Tuning a helical minibinder against a plant ubiquitinyl hydrolase

The target was ubiquitinyl hydrolase 1 from flowering plants (Mesangiospermae), possibly just one domain of it: MLCFLLLQFRALADQIFRNPDYHKHVRKAVVKQLKEFRKHYEGYVPMEYKVYLKKMKRSGEWGDHVTLQAAADRFAAKICLLTSFRDTCLVEIVPRDATPTRELWLSFWCEVHYNSLYAVEDLPTRKTKKKHWLF

The starting design was a 67-residue minibinder: QDEFERFMLAMMADAIRAFKRALREGRSKDEVMRAMDEAFRAVKRYRKQGDLEGARRAFRRFLEAIQ

Modelled complex:
Amino acid sequence: MLCFLLLQFRALADQIFRNPDYHKHVRKAVVKQLKEFRKHYEGYVPMEYKVYLKKMKRSGEWGDHVTLQAAADRFAAKICLLTSFRDTCLVEIVPRDATPTRELWLSFWCEVHYNSLYAVEDLPTRKTKKKHWLF
Amino acid sequence: QDEFERFMLAMMADAIRAFKRALREGRSKDEVMRAMDEAFRAVKRYRKQGDLEGARRAFRRFLEAIQ
Repeated sequence: MLCFLLLQFRALADQIFRNPDYHKHVRKAVVKQLKEFRKHYEGYVPMEYKVYLKKMKRSGEWGDHVTLQAAADRFAAKICLLTSFRDTCLVEIVPRDATPTRELWLSFWCEVHYNSLYAVEDLPTRKTKKKHWLF
Repeated sequence: QDEFERFMLAMMADAIRAFKRALREGRSKDEVMRAMDEAFRAVKRYRKQGDLEGARRAFRRFLEAIQ
């Protein structure tokens, strides 16, 4: 199943490094951010934090709203997310403690579980389960 | 269904470009966001009805409103 999560790290890598193949590097950086600044994120994680970190290190594990915030913090980037799952279609995710040095644009469409710019070759054949990735 | 998915993907890309352009040309961010929110709500409604042409019209009206 291709979903926003697999495309999240690829979409971030493409925006940050102009190459979606750097998605493993982005995942590693995001997990490092989550580990180093645990107090900022642990209240938003619905499981034991060490278990979450171990899961999120695994290749293919889905990114979520916490990994988007951690990416914004780690890369000092404003993430502009255009999404279908909210009444307000534009979600802006800003770094917690830094002025953004760059602006990243992602899309997430729940019914197709991918974003438009990076998903075409990565698309599975459609298996739509509703997943809500809310901030 | 596939046709709607292709439309929605193209629409998302076009919306990003139109949003950035409108801000560069001095339009209010809040005004453009409200127009975009209204358009996306209409598109979602037409999608539930299976009305692709209605969705296309709603998005075109948004593009015209913010040019």

The site was a patch of target strands bearing Leu82, Leu90 and Trp105, bordered by loops bearing Ser84 through Cys89 and Trp109. The binder's first helix lay along the two tryptophans, while its second faced Leu90 and the Cys89 loop. All structures and binding outcomes here were computed, and none came from an experiment. Each trial made one mutation in the reference, the best design up to that point.

The first trial, M33V in the binder's second helix, was predicted to boost binding. Valine packed against the target's Leu90, as methionine had, but the pose shifted, and binder Asp37 gained a hydrogen bond to target Thr88. The shorter side chain may have let the helix settle more favorably. This design became the reference.

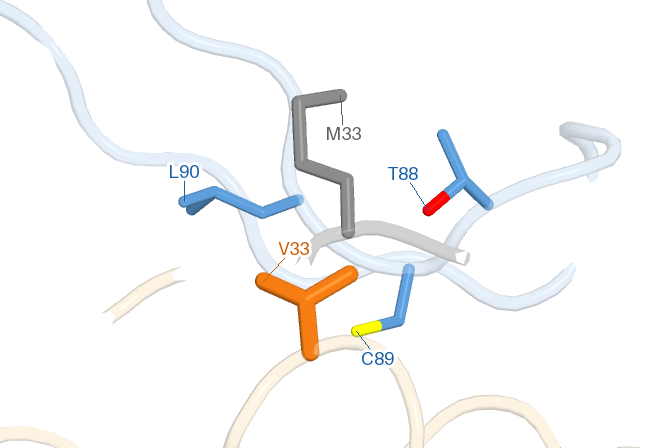
M33V beside target Thr88, Cys89 and Leu90, with the old side chain in gray, the new one in orange and target residues in blue. The close-ups each come from a single predicted structure, whose polar contacts are dashed; some don't hold up in repeat predictions, and the text doesn't count them.

R6K, in the first helix, was predicted to be harmless. The pose moved, but neither arginine nor lysine held a steady contact with the target, and the positive charge was preserved. With nothing gained, Arg6 stayed.

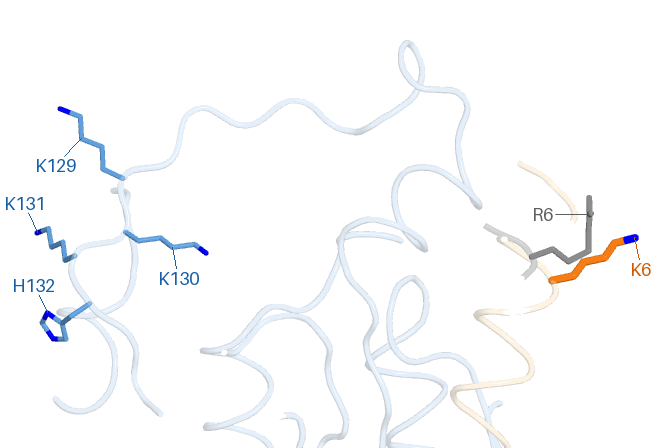
R6K with target Lys129, Lys130, Lys131 and His132.

L9E also left predicted binding about where it was. The binder's leucine had only grazed target Leu123, and in a shifted pose the glutamate grazed target Met1. Such a peripheral position apparently had room for a charge. The reference was unchanged.

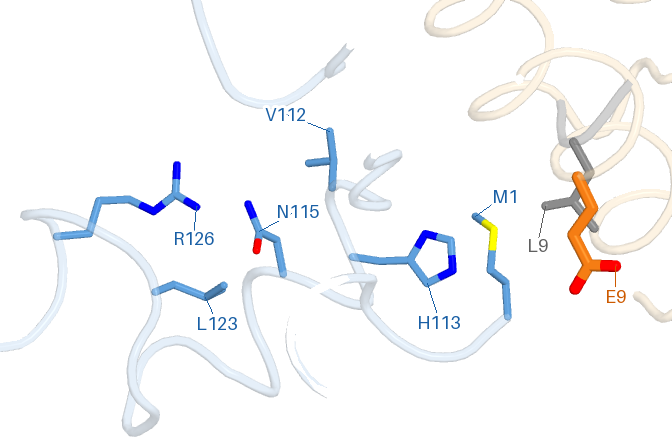
L9E with nearby target residues, including Met1 and Leu123.

M12Y was predicted to be very harmful. Met12, in the binder's first helix, had nestled against target Leu82, Ser107 and Trp109. Tyrosine gave no reliable pose, so its contacts could not be read, but a rigid ring may not fit where a flexible chain did. Methionine was kept.

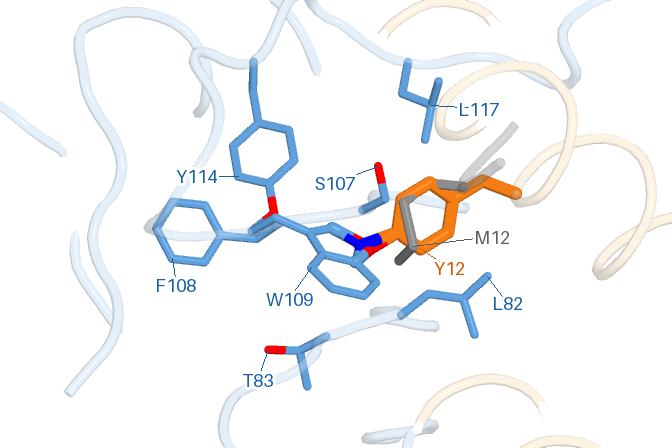
M12Y among target residues including Leu82, Ser107 and Trp109.

One helical turn away, M8Y was predicted to be helpful. Methionine had touched the target's Trp109 and Val112, whereas tyrosine, after a shift in pose, touched only Trp109. A broad aromatic ring plausibly made a better partner for the tryptophan. The mutation joined M33V in the reference.

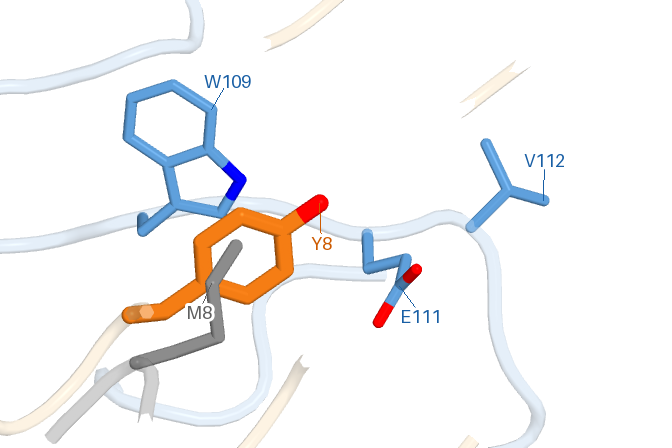
M8Y with target Trp109, Glu111 and Val112.

Next came E5N, which was predicted to boost binding. Glu5, early in the binder's first helix, had made no lasting contact, and asparagine just brushed target Glu111. Removing a negative charge near that glutamate may have eased repulsion. Binder Val33 also picked up target Cys89. E5N was carried forward, and in this new reference binder Tyr8 packed against Glu111 and hydrogen-bonded to it.

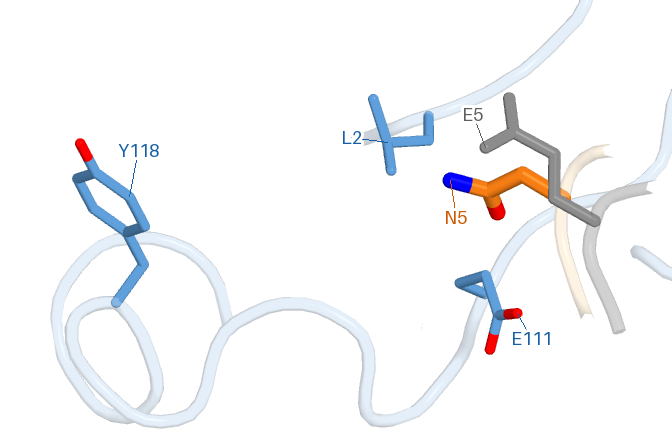
E5N with target Leu2, Glu111 and Tyr118.

D37S was predicted to diminish binding sharply. Asp37, in the binder's second helix, had packed against target Thr88 and formed hydrogen bonds with it and the backbone of Cys89. Serine kept the backbone bond but lost Thr88, probably for lack of reach. The pose shifted, and binder Tyr8 lost its hold on Glu111. Aspartate stayed.

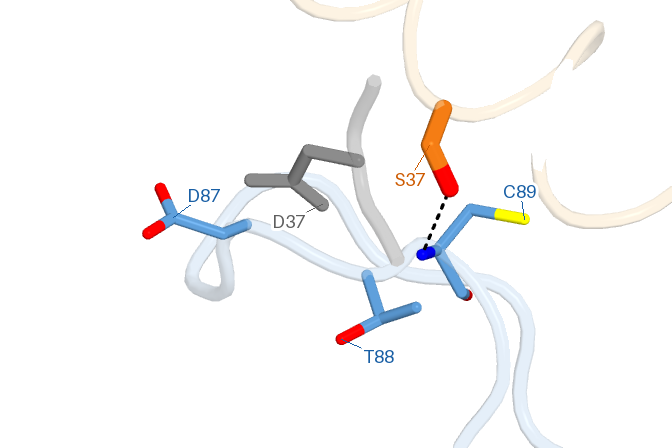
D37S beside target Asp87, Thr88 and Cys89.

Y8D was predicted to be very harmful. Aspartate still touched the target's Trp109 but gave up tyrosine's packing and hydrogen bond with Glu111. It offered little surface to the tryptophan and put a negative charge near another, either of which could have contributed. The mutation was dropped.

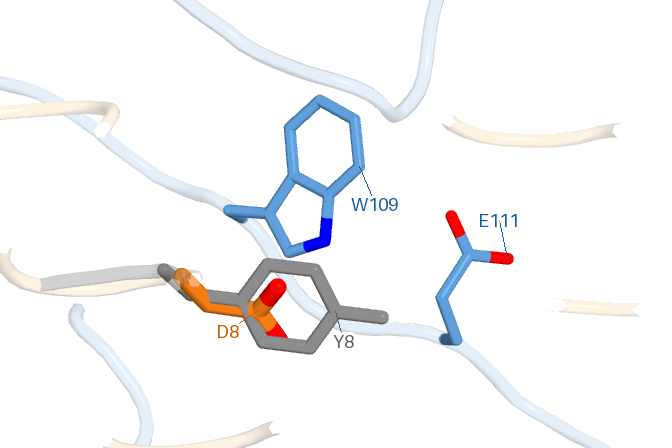
Y8D with target Trp109 and Glu111.

With Y8R, predicted binding also fell steeply. Arginine might have paired with the target's Glu111, but it only packed against Trp109, and binder Val33 lost its contact with Cys89. Since both charges fared badly, repulsion alone seemed unable to explain this position's preference. Tyr8 remained.

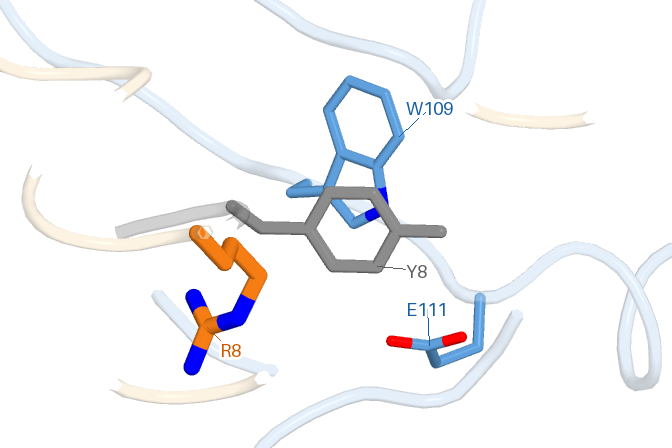
Y8R with target Trp109 and Glu111.

I16M, in the first helix, was predicted to be harmful. Methionine kept isoleucine's contacts with target Leu82, Trp105 and Leu106 and added Ser107, while binder Lys44 stopped packing against Ser84. Touching more of the target brought no benefit, perhaps because a flexible chain filled this hydrophobic spot less snugly. Isoleucine was retained.

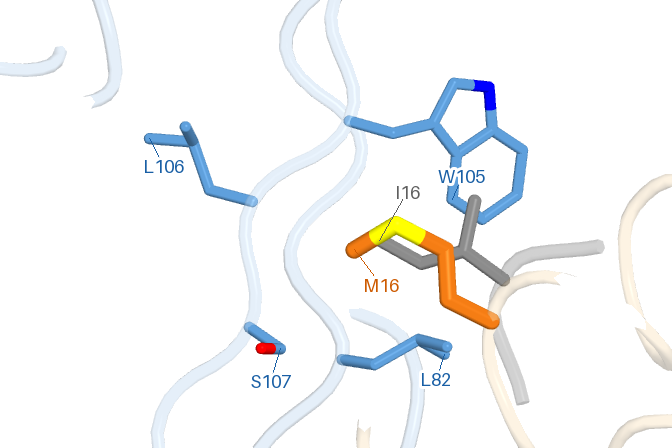
I16M with target Leu82, Trp105, Leu106 and Ser107.

Y8N was predicted to diminish binding greatly. Asparagine touched the target's Trp109 and even preserved the hydrogen bond to Glu111, though it no longer packed against that residue. The hydrogen bond was evidently not enough. Alongside methionine, aspartate and arginine, this suggested that the ring itself mattered, and the reference kept it.

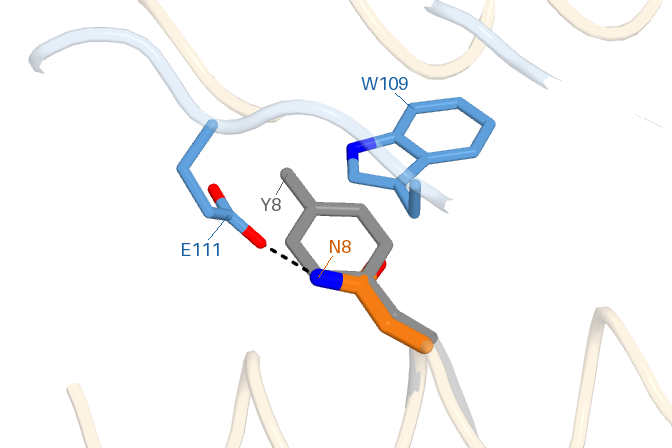
Y8N with target Trp109 and Glu111.

At the binder's N-terminus, Q1M was predicted to be harmless. Neither side chain engaged the target in any sustained way, so the added hydrophobic surface had no apparent partner. The mutation was not adopted.

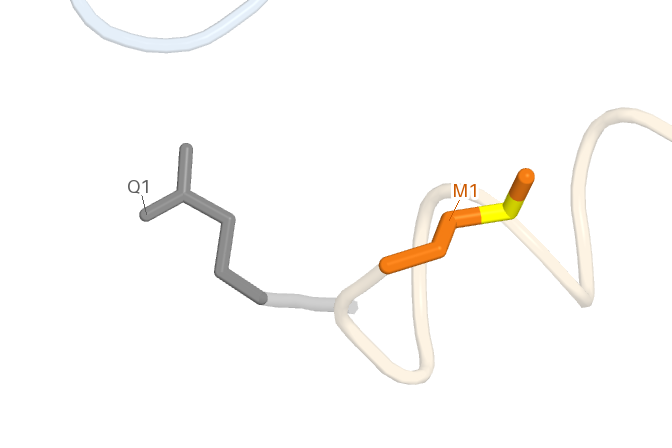
Q1M, with the old binder overlaid on the new pose and no target residue near enough to draw.

K44Y was predicted to be severely harmful. Lys44, in the binder's second helix, had lain against target Ser84 and Trp109 and donated a hydrogen bond to the Ser84 backbone. Tyrosine made no stable contact, the pose moved, and binder Tyr8 let go of Glu111. A slender chain tipped with an amine seemed to suit this loop better than a ring, and lysine stayed.

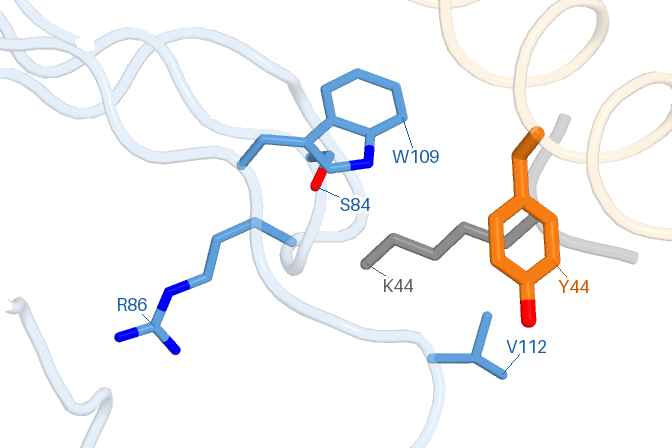
K44Y with target Ser84, Arg86, Trp109 and Val112.

For F40L, the prediction was a large loss of binding. Phe40, in the binder's second helix, had spanned target Thr83, Cys89 and Trp109, but leucine reached only Trp109. Binder Val33 and Met36 also lost contact with Cys89 and Leu82, respectively. Leucine was probably too small to bridge the target's loops, so Phe40 remained.

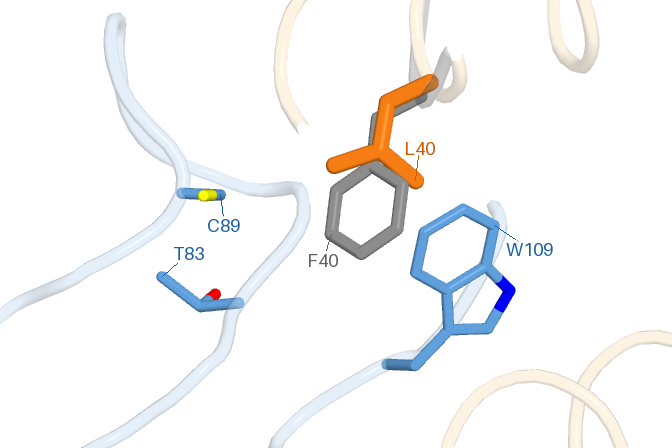
F40L with target Thr83, Cys89 and Trp109.

D37E was predicted to diminish binding heavily. Glutamate kept the charge and the hydrogen bond to target Thr88, but merely packed against Cys89 instead of bonding to its backbone. Binder Ile16, Phe19 and Lys29 lost packing too. Serine and glutamate had each preserved a different part of aspartate's role, suggesting that both length and hydrogen-bond geometry mattered. Asp37 was kept.

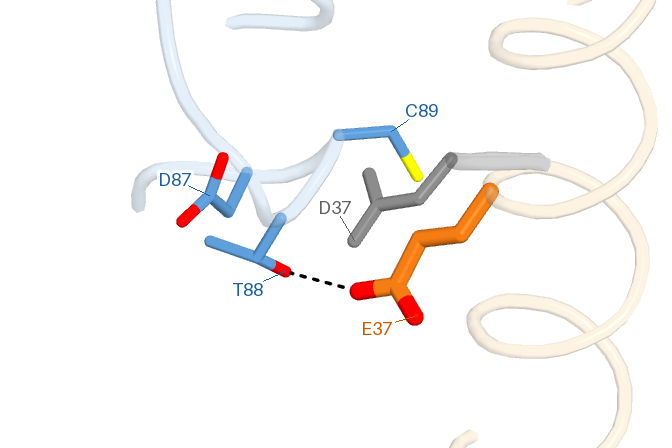
D37E beside target Asp87, Thr88 and Cys89.

F19L, in the first helix, was predicted to be harmful. Phenylalanine had rested on the target's Leu82 and Trp105. Leucine kept Trp105 but traded Leu82 for Leu90, and binder Ile16, Lys29 and Val33 shed contacts. The larger ring likely covered this hydrophobic surface better, and it stayed.

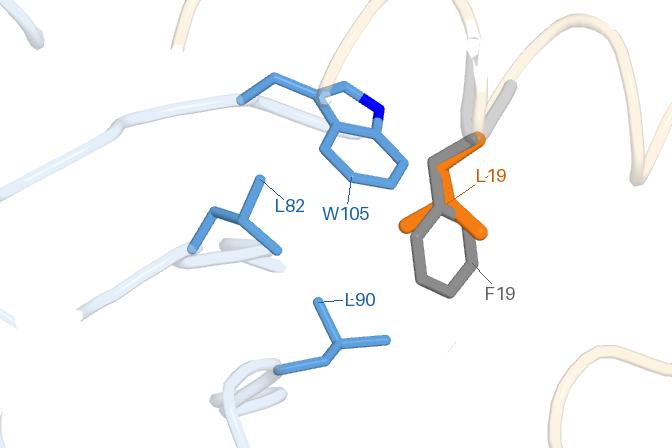
F19L with target Leu82, Leu90 and Trp105, the old binder overlaid on the new pose.

I16L was predicted to be very harmful. Leucine met the same target residues as isoleucine, namely Leu82, Trp105 and Leu106. Elsewhere, binder Leu23 gained Trp105 and Val33 lost Cys89. These contacts did not explain so large a drop, though together with I16M it hinted that isoleucine's branch close to the backbone suited the site. The mutation was discarded.

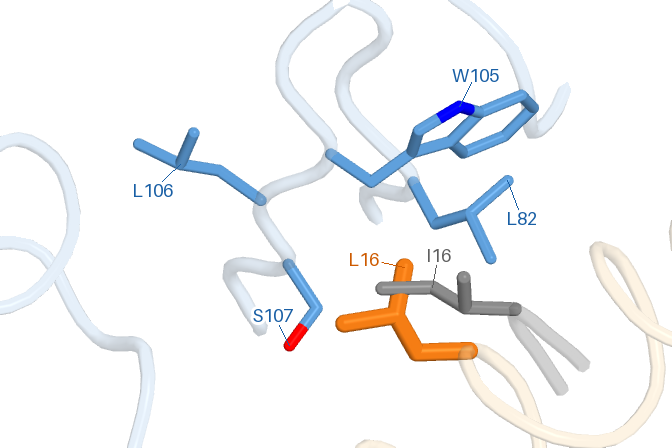
I16L with target Leu82, Trp105, Leu106 and Ser107.

F40D was predicted to diminish binding drastically, and it yielded no trustworthy pose. The ring that had joined target Thr83, Cys89 and Trp109 gave way to a small charged group, which would be costly to bury. Like leucine, aspartate probably left too much space unfilled. The reference stood.

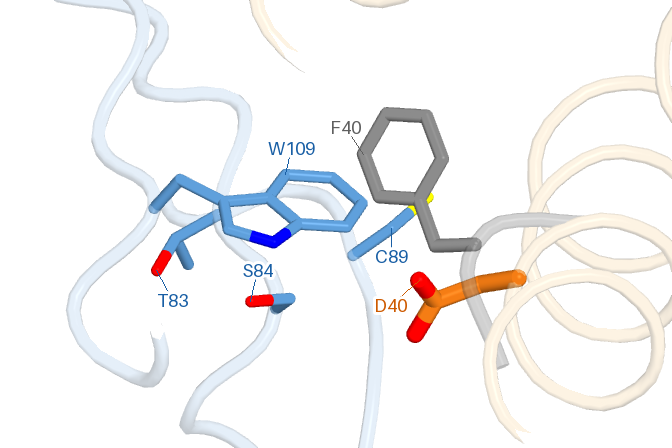
F40D with target Thr83, Ser84, Cys89 and Trp109.

The best design overall was E5N/M8Y/M33V, which had a confidently modelled interface and was predicted to bind far better than the start: QDEFNRFYLAMMADAIRAFKRALREGRSKDEVVRAMDEAFRAVKRYRKQGDLEGARRAFRRFLEAIQ

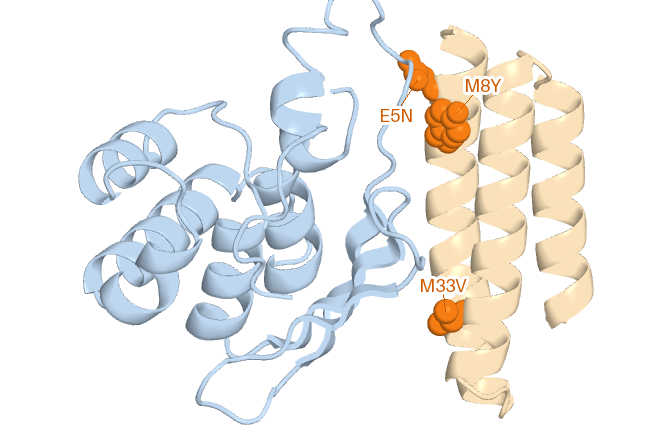
The final complex, with the target in pale blue, the binder in pale orange and the side chains changed from the start as orange spheres.

Against this target, the predictions favored a closely fitted hydrophobic core. On the binder's first helix, that meant Tyr8 against target Trp109, flexible Met12 between Leu82 and Trp109, and branched Ile16 and aromatic Phe19 over Leu82 and Trp105. On the second, it meant compact Val33 at target Leu90 and a large ring, Phe40, between Cys89 and Trp109.

Around that core, the predictions favored binder Asp37 and Lys44 for hydrogen bonds to the target's loops, and neutral Asn5 over an acid near target Glu111. Binder Lys29 and Arg47 formed modelled salt bridges with target Glu92 and Glu111, though neither was varied. Binder positions 1, 6 and 9 tolerated the substitutions tried. The changes to avoid, by these predictions, were a bulky ring at 12 or 44, loss of the ring at 8, 19 or 40, and even conservative swaps at 16 or 37.